Shaping a nanobody against an SCP domain protein

The starting design was a 113-residue nanobody (VHH) that had no reliably predicted position on its target, an SCP domain-containing protein from Eumetazoa. All structures and binding outcomes described here were computed, and none was measured in a laboratory.

Target sequence: MLAAHNSYRARHCAQPLQLDDTLCRSAQDYAQKLASTNQFSHSGTKGVGENLYKAWSSTTIKINGATAVTSWYNEIKDYNFNNGGFSMKTGHFTQVVWRNTKKLGVGVAYADEGRTVYVVAQYSPPGNYQGQYQANVRPQGSC

Starting nanobody: DVQLVESGGGLVQPGGSLRLSCAASESISDIQYLAWYRQGPGEQRELVAVINFSDGTDYADSVKGRFTISRDNAKNMVYLLMSNLRPEDTAVYYCNRLYGGPWGQGTQVTVSS

This is the structural model for those sequences.
């Protein structure tokens, strides 16, 4: 997950993230809560940005460390760099590449005997501040 | 867990307006995403509007330009201002965190002549 974030961030002139132990504990605890309740909701954790991913399969779910990050990043297809702002269709992408974000926490948990996976990423400082998109979400190759 | 209680629904004529309210049991200022959903008769619950912690908003295409989500952090309130209401807007409206649960009772909005 960290390597995938930093690969995408490099395309958008954002410095690499660093894993933070506190964010990782928070993200992992929340991923386990999602799996135990089997409910897909944001944590409400104050002061952090948060991306969530859920997937399921009729058999044991198989994902790699990039699966969730690629799903979030692919929202780039709907993002307008000339008129940046918050959208339900692009909010995961903009958080992944948010330039002012420095730290990442990651958590992964399984439910339904391994058929469902929940992935939680938490970010500090949070992204998606209205009015800050042009400075923080740069077009590919603009550096 | 934050508790969210919806109110302000009612019967309204087509073209009318309503403002729905959502009262939170604790501070909402740092909650990343708050949202309104609706569920019409025999339909699945659908996302209608979302507001982030910094007042960025987005809307379902079916309500864009007619509905406005807002928040008042000092009062721990989320609002949905609905304008130019249509019969297809008839539903039970729910407030929650984005992709949230459990659900409250909701507030019924009925648009009928």
């Amino acid at each position: 997950m960290l390597a995938a974030h930093n690969s995408y961030r490099a395309r958008h002139c954002a410095q690499p993230l660093q894993l933070d132990d506190t964010l990782c504990r928070s993200a992992q605890d929340y991923a386990q809560k999602l799996a135990s309740t089997n409910q897909f909701s944001h944590s409400g954790t104050k002061g952090v940005g948060e991306n969530l991913y859920k997937a399921w399969s009729s058999t044991t779910i198989k994902i790699n460390g990039a699966t969730a990050v690629t799903s979030w990043y692919n929202e780039i297809k709907d993002y307008n760099f000339n008129n940046g702002g918050f959208s339900m269709k692009t909010g995961h992408f903009t958080q992944v590449v948010w330039r002012n974000t420095k730290k990442l926490g990651v958590g992964v948990a399984y439910a339904d005997e391994g058929r469902t996976v929940y992935v939680v990423a938490q970010y500090s400082p949070p992204g998606n501040y209205q009015g800050q998109y042009q400075a923080n979400v740069r077009p590919q190759g603009s550096c | 867990d934050v508790q969210l209680v919806e109110s302000g629904g009612g019967l309204v004529q087509p073209g009318g307006s309503l403002r729905l309210s959502c009262a939170a049991s604790e501070s909402i200022s740092d909650i990343q995403y708050l949202a309104w959903y609706r569920q019409g008769p025999g339909e699945q619950r659908e996302l209608v509007a979302v507001i982030n912690f910094s007042d960025g908003t987005d809307y379902a295409d079916s309500v864009k330009g007619r509905f406005t989500i807002s928040r008042d952090n000092a009062k721990n309130m989320v609002y949905l201002l609905m304008s130019n209401l249509r019969p297809e807007d008839t539903a039970v409206y729910y407030c929650n965190r984005l992709y949230g649960g459990p659900w409250g009772q909701g507030t019924q909005v009925t648009v009928s002549s």

Numbering runs sequentially along each chain and follows no antibody scheme. Each variant was made from, and compared with, the best design so far, called the parent.

The first variant, Y33W+L98G, enlarged an aromatic residue in CDR1 and removed a side chain from CDR3. Neither original residue had assignable contacts. The variant behaved in prediction as a greatly improved binder and became the parent. W33 lay against target H42, F86, M88, G91 and H92, while G98 only grazed target M88. The indole may have supplied an anchor and the glycine room or flexibility, but their contributions could not be separated.

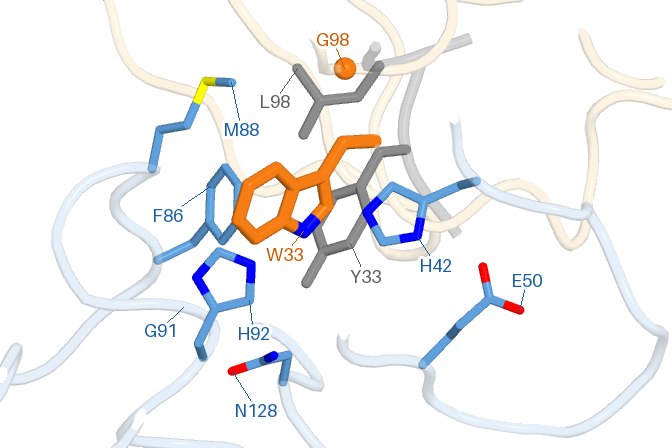
Y33W+L98G with target H42, F86, M88 and H92, showing old side chains in gray, new ones in orange and target residues in blue. Dashes in these pictures mark polar contacts in a single prediction; only those that persist from model to model count as bonds in the text.

W33Y+F53W+Y99G altered that tryptophan and two other rings. F53 in CDR2 had rested on target G127, N128 and Y129. Y99 in CDR3 had contacted target F40, H42 and L52 and hydrogen-bonded to H92. Versus the parent, the variant was predicted to bind worse. Y33 kept target H42 and F86 and bonded to N128, W53 met target G47, V48, P126 and Y129, and G99 made little contact. Lost packing at 33 and 99 probably outweighed the gains, which included a salt bridge from binder E26 to target K46.

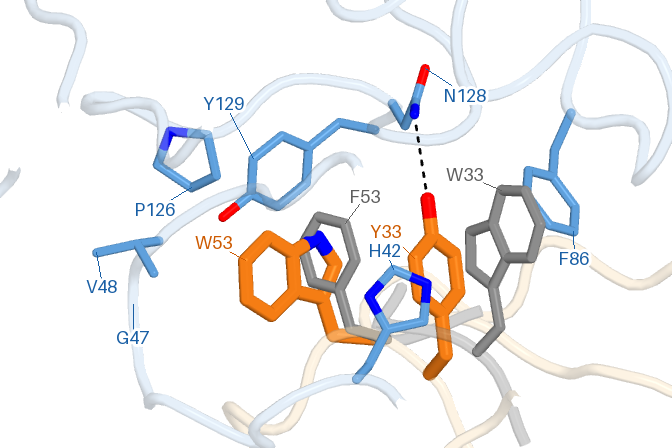
F53W and W33Y with target H42, V48, F86, P126 and Y129.

In D30S+Y99R+P102R, the mutation at Y99 was joined by changes to CDR1's D30, which had touched target K46 and bonded to the G47 backbone, and CDR3's P102, which had leaned on target Q39. As modeled, the combination impaired binding. S30 and R102 stayed against target K46 and Q39, but R99 traded the tyrosine's contacts for a bond to the target M88 backbone. A flexible cation was probably a poor substitute for the ring.

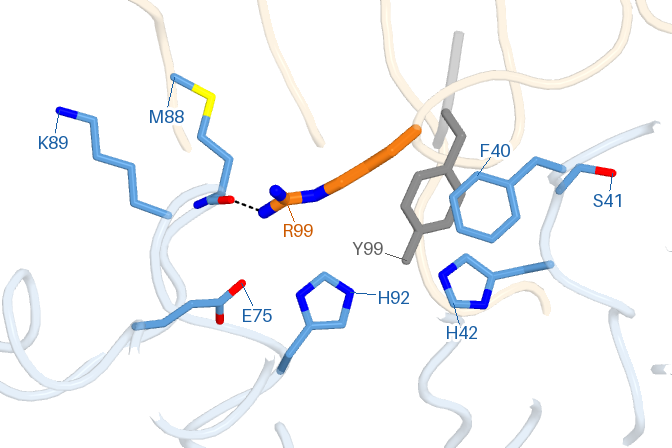
Y99R with target F40, H42, M88 and H92.

Y99I changed only the tyrosine that lay among target F40, H42, L52 and H92. It behaved as a compromised binder in the prediction. Isoleucine retained just target F40, and binder R97 lost a hydrogen bond to target S41. Hydrophobicity alone apparently could not replace the reach and hydroxyl of tyrosine.

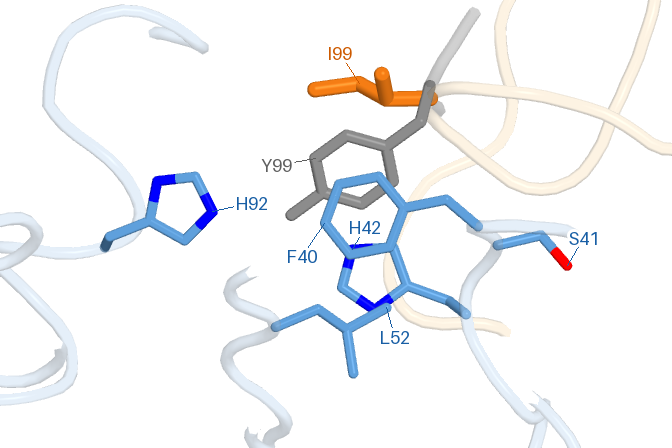
Y99I with target F40, S41, H42, L52 and H92.

D30T+D58Y replaced the aspartate beside target K46 and another in CDR2 that had hydrogen-bonded to target S87. Predicted binding was far worse than the parent's, and the nanobody could no longer be placed reliably. A bulky ring may have disrupted the short polar contact at 58, although D30T could have contributed.

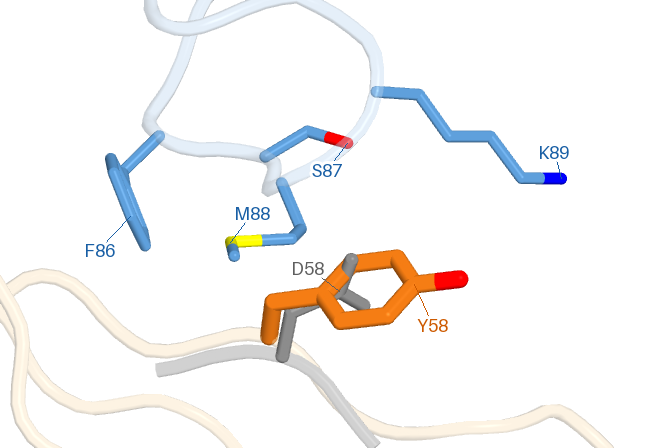
D58Y with target F86, S87, M88 and K89.

W33L put a smaller, aliphatic side chain where the indole had spanned target H42, F86, M88, G91 and H92. In the model it enhanced binding, and it was carried forward. Leucine touched only target F86, but binder Q32 and Y99 gained bonds to the backbones of target G44 and L52, respectively, and binder D58 reached target M88. The neighbors may have settled more favorably around the smaller residue.

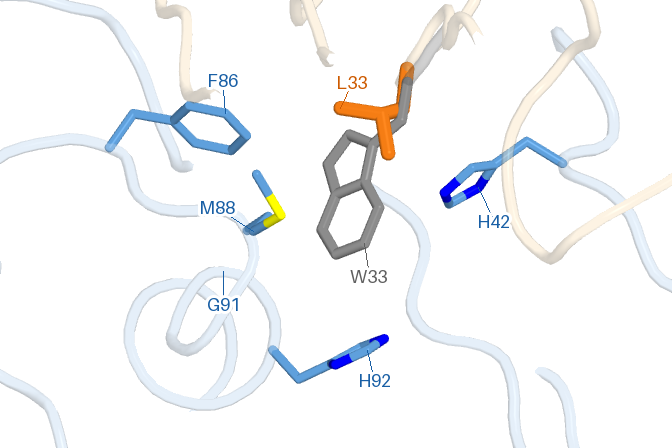
W33L with target H42, F86, M88, G91 and H92.

D58L removed the carboxylate that now bonded to both target S87 and the M88 backbone. The variant was predicted to be a severely compromised binder, with no dependable placement. Leucine resembles aspartate in shape but its side chain cannot accept hydrogen bonds, which suggested that polarity mattered here.

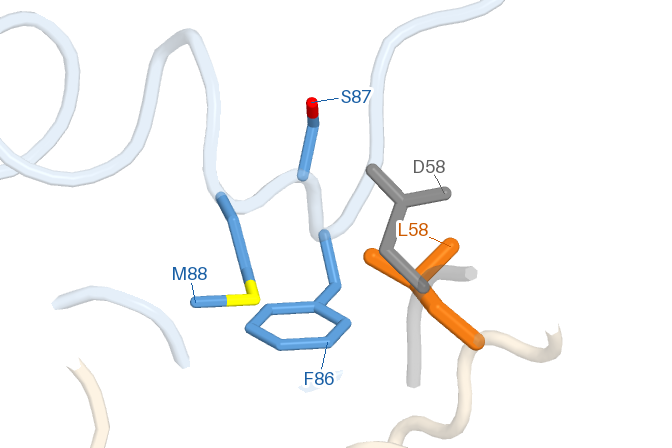
D58L with target F86, S87 and M88.

D30P+S54W+D58F changed both aspartates, at target K46 and S87, along with CDR2's S54, which had touched target Y129 and bonded to the N128 and Q130 backbones. Versus the parent, it was expected to bind far worse. No trustworthy pose emerged. The loss of polar groups at 54 and 58 was a plausible cause, though proline might also have distorted CDR1.

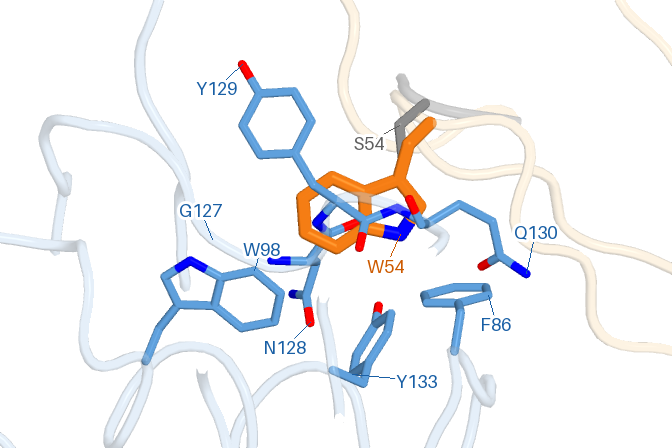
S54W, laid onto the parent's pose, with target N128, Y129 and Q130.

Q32Y+L33W+G100Y introduced three aromatic residues. Q32 in CDR1 had contacted target H42 and E50 and bonded to the G44 and V48 backbones, L33 had touched target F86, and G100 in CDR3 had skimmed target F40. The modeled combination enhanced binding and became the parent. Y32 lay against target H42, G49 and E50 and hydrogen-bonded to Q95, N128 and the G127 backbone. W33 regained target H42, G91 and H92, while Y100 remained marginal. The network around Y32 was a likely contributor, but the mutation was not tested alone.

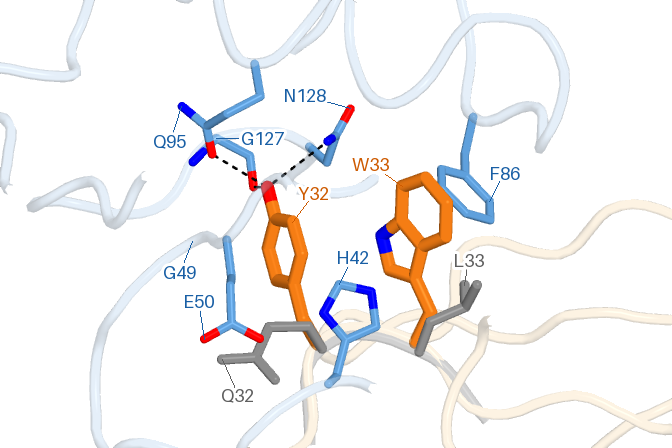
Q32Y and L33W with target H42, E50, F86, Q95 and N128.

I31F enlarged a CDR1 residue that had rested on target G44. It behaved in prediction as a much poorer binder. F31 touched target S43 and G44, and binder D30 lost its bond to the target G47 backbone. These modest changes did not explain so large a decline.

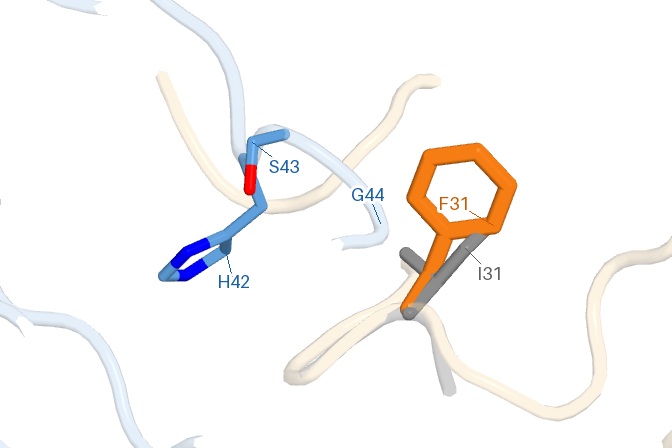
I31F with target H42, S43 and G44.

N52G removed a CDR2 side chain that had contacted target F86 and bonded to the N128 backbone. Compared with the parent, it was predicted to bind far worse, and its position became uncertain. The asparagine probably bridged two target loops, and glycine may also have loosened CDR2.

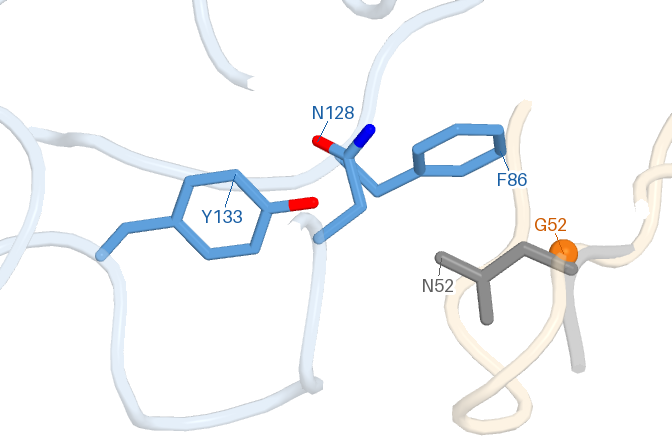
N52G, laid onto the parent's pose, with target F86, N128 and Y133.

Y32H replaced the tyrosine that had bonded to target Q95, G127 and N128. As modeled, it sharply impaired binding and left no credible pose. Histidine is also aromatic and polar, but was probably too short to reach the same partners.

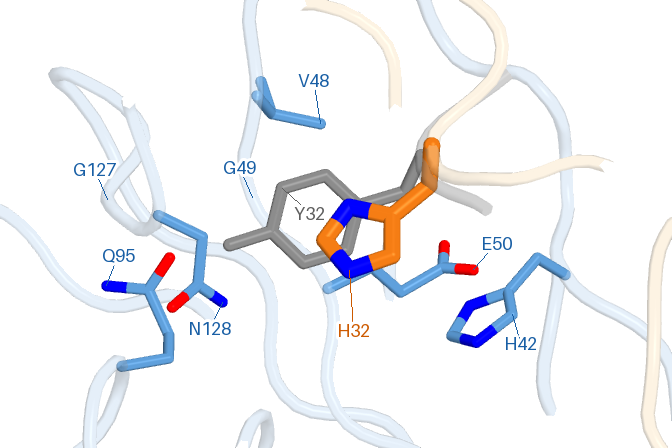
Y32H with target H42, E50, Q95, G127 and N128.

N52D+Y99K+Y100W changed the asparagine between target F86 and N128, the tyrosine bonded to target H92 and the L52 backbone, and the residue brushing target F40. The variant was predicted to be a badly compromised binder and could not be placed with confidence. Aspartate lacks the amide's hydrogen-bond donor and lysine lacks the ring, so either loss might have been responsible.

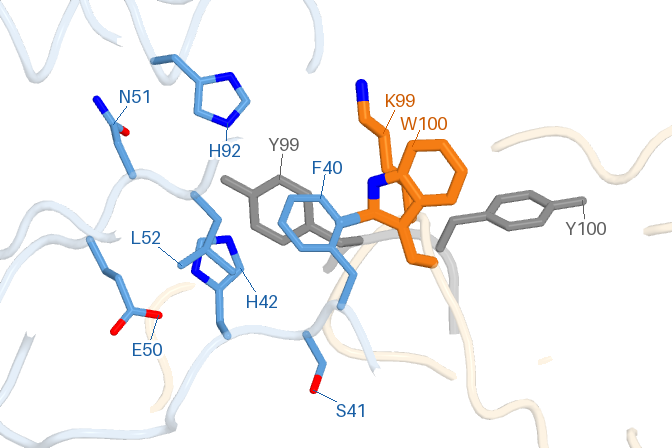
Y99K and Y100W with target F40, H42, L52 and H92.

W33Y, now on its own, replaced the indole lying against target H42, F86, G91 and H92. Versus the parent, computed binding was far worse. Y33 kept only target H42 and F86, and binder Y32 lost its packing against target H42 and E50. Since leucine had done well in an earlier parent, smaller size was an incomplete explanation. Tyrosine's shape or hydroxyl may have unsettled its neighbor.

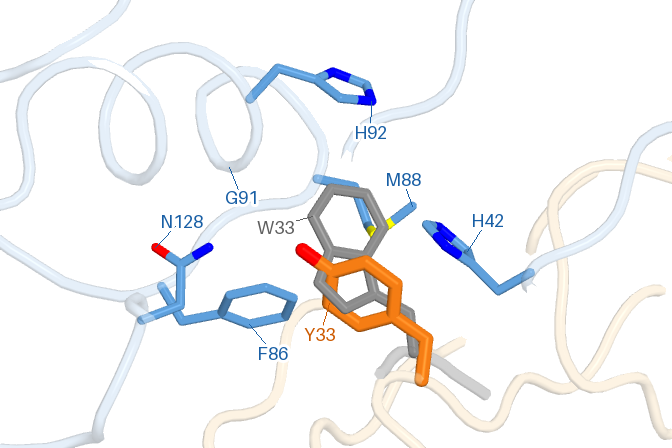
W33Y with target H42, F86, G91 and H92.

F53L+Y100I exchanged two rings for aliphatic chains. F53 had covered target P126 through Y129, whereas Y100 had scarcely reached target F40. In the model, the pair strongly impaired binding, and no reliable pose remained. The broader contacts of F53 made its loss the likelier cause.

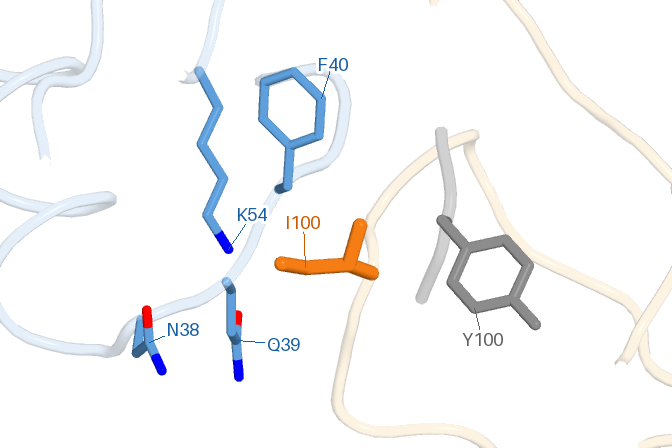
Y100I, laid onto the parent's pose, with target N38, Q39 and F40.

F53I changed only the ring covering target P126, G127, N128 and Y129. It behaved as a far weaker binder in prediction, without a well-defined position. A flat ring probably matched this loop better than a branched chain did.

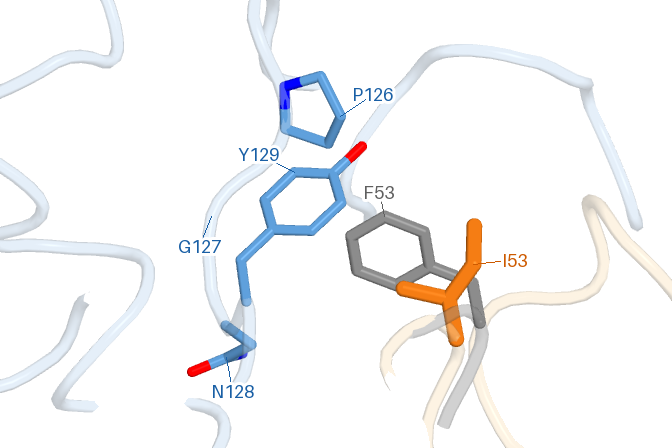
F53I with target P126, G127, N128 and Y129.

S54L replaced the serine that had touched target Y129 and bonded to the Q130 backbone. Against the parent, it was predicted to bind far worse, and its contacts could not be assigned. The missing hydroxyl, the added bulk or both may have been responsible, as with tryptophan at this position.

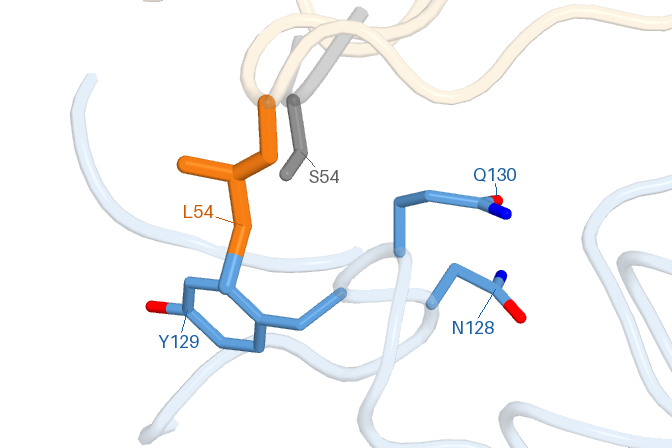
S54L with target N128, Y129 and Q130.

The best design overall differed from the start by Q32Y+Y33W+L98G+G100Y. It had a confidently modeled interface and was predicted to bind far better than the starting nanobody.

Final nanobody: DVQLVESGGGLVQPGGSLRLSCAASESISDIYWLAWYRQGPGEQRELVAVINFSDGTDYADSVKGRFTISRDNAKNMVYLLMSNLRPEDTAVYYCNRGYYGPWGQGTQVTVSS

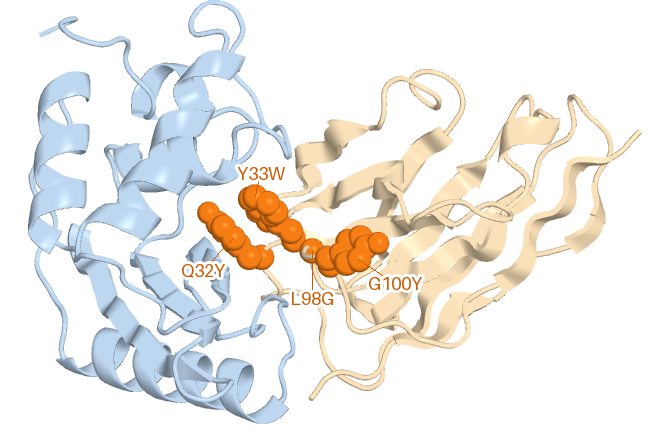
The final complex, with the target in pale blue, the binder in pale orange and side chains that differ from the start as orange spheres.

Against this target, the predictions favored aromatic contacts from all three binder loops, supported by small hydrogen-bonding residues. Tyrosine suited position 32, reaching target Q95, G127 and N128, and position 99, among target F40, H42, L52 and H92. Phenylalanine suited 53, across the target loop from P126 to Y129. Position 33, facing target F86, accepted tryptophan beside binder Y32, although leucine was preferred in the earlier background with Q32.

The favored polar residues were binder N52, S54 and D58, bonding to target N128, Q130 and the S87–M88 segment, respectively. Binder R97 also bonded to target S41 and H42, and binder D1 formed a salt bridge with target K33, but neither was varied. The predictions argued against replacing the small polar CDR2 residues with hydrophobic ones or glycine, removing the rings at 53 or 99, and placing phenylalanine at 31, histidine at 32 or tyrosine at 33.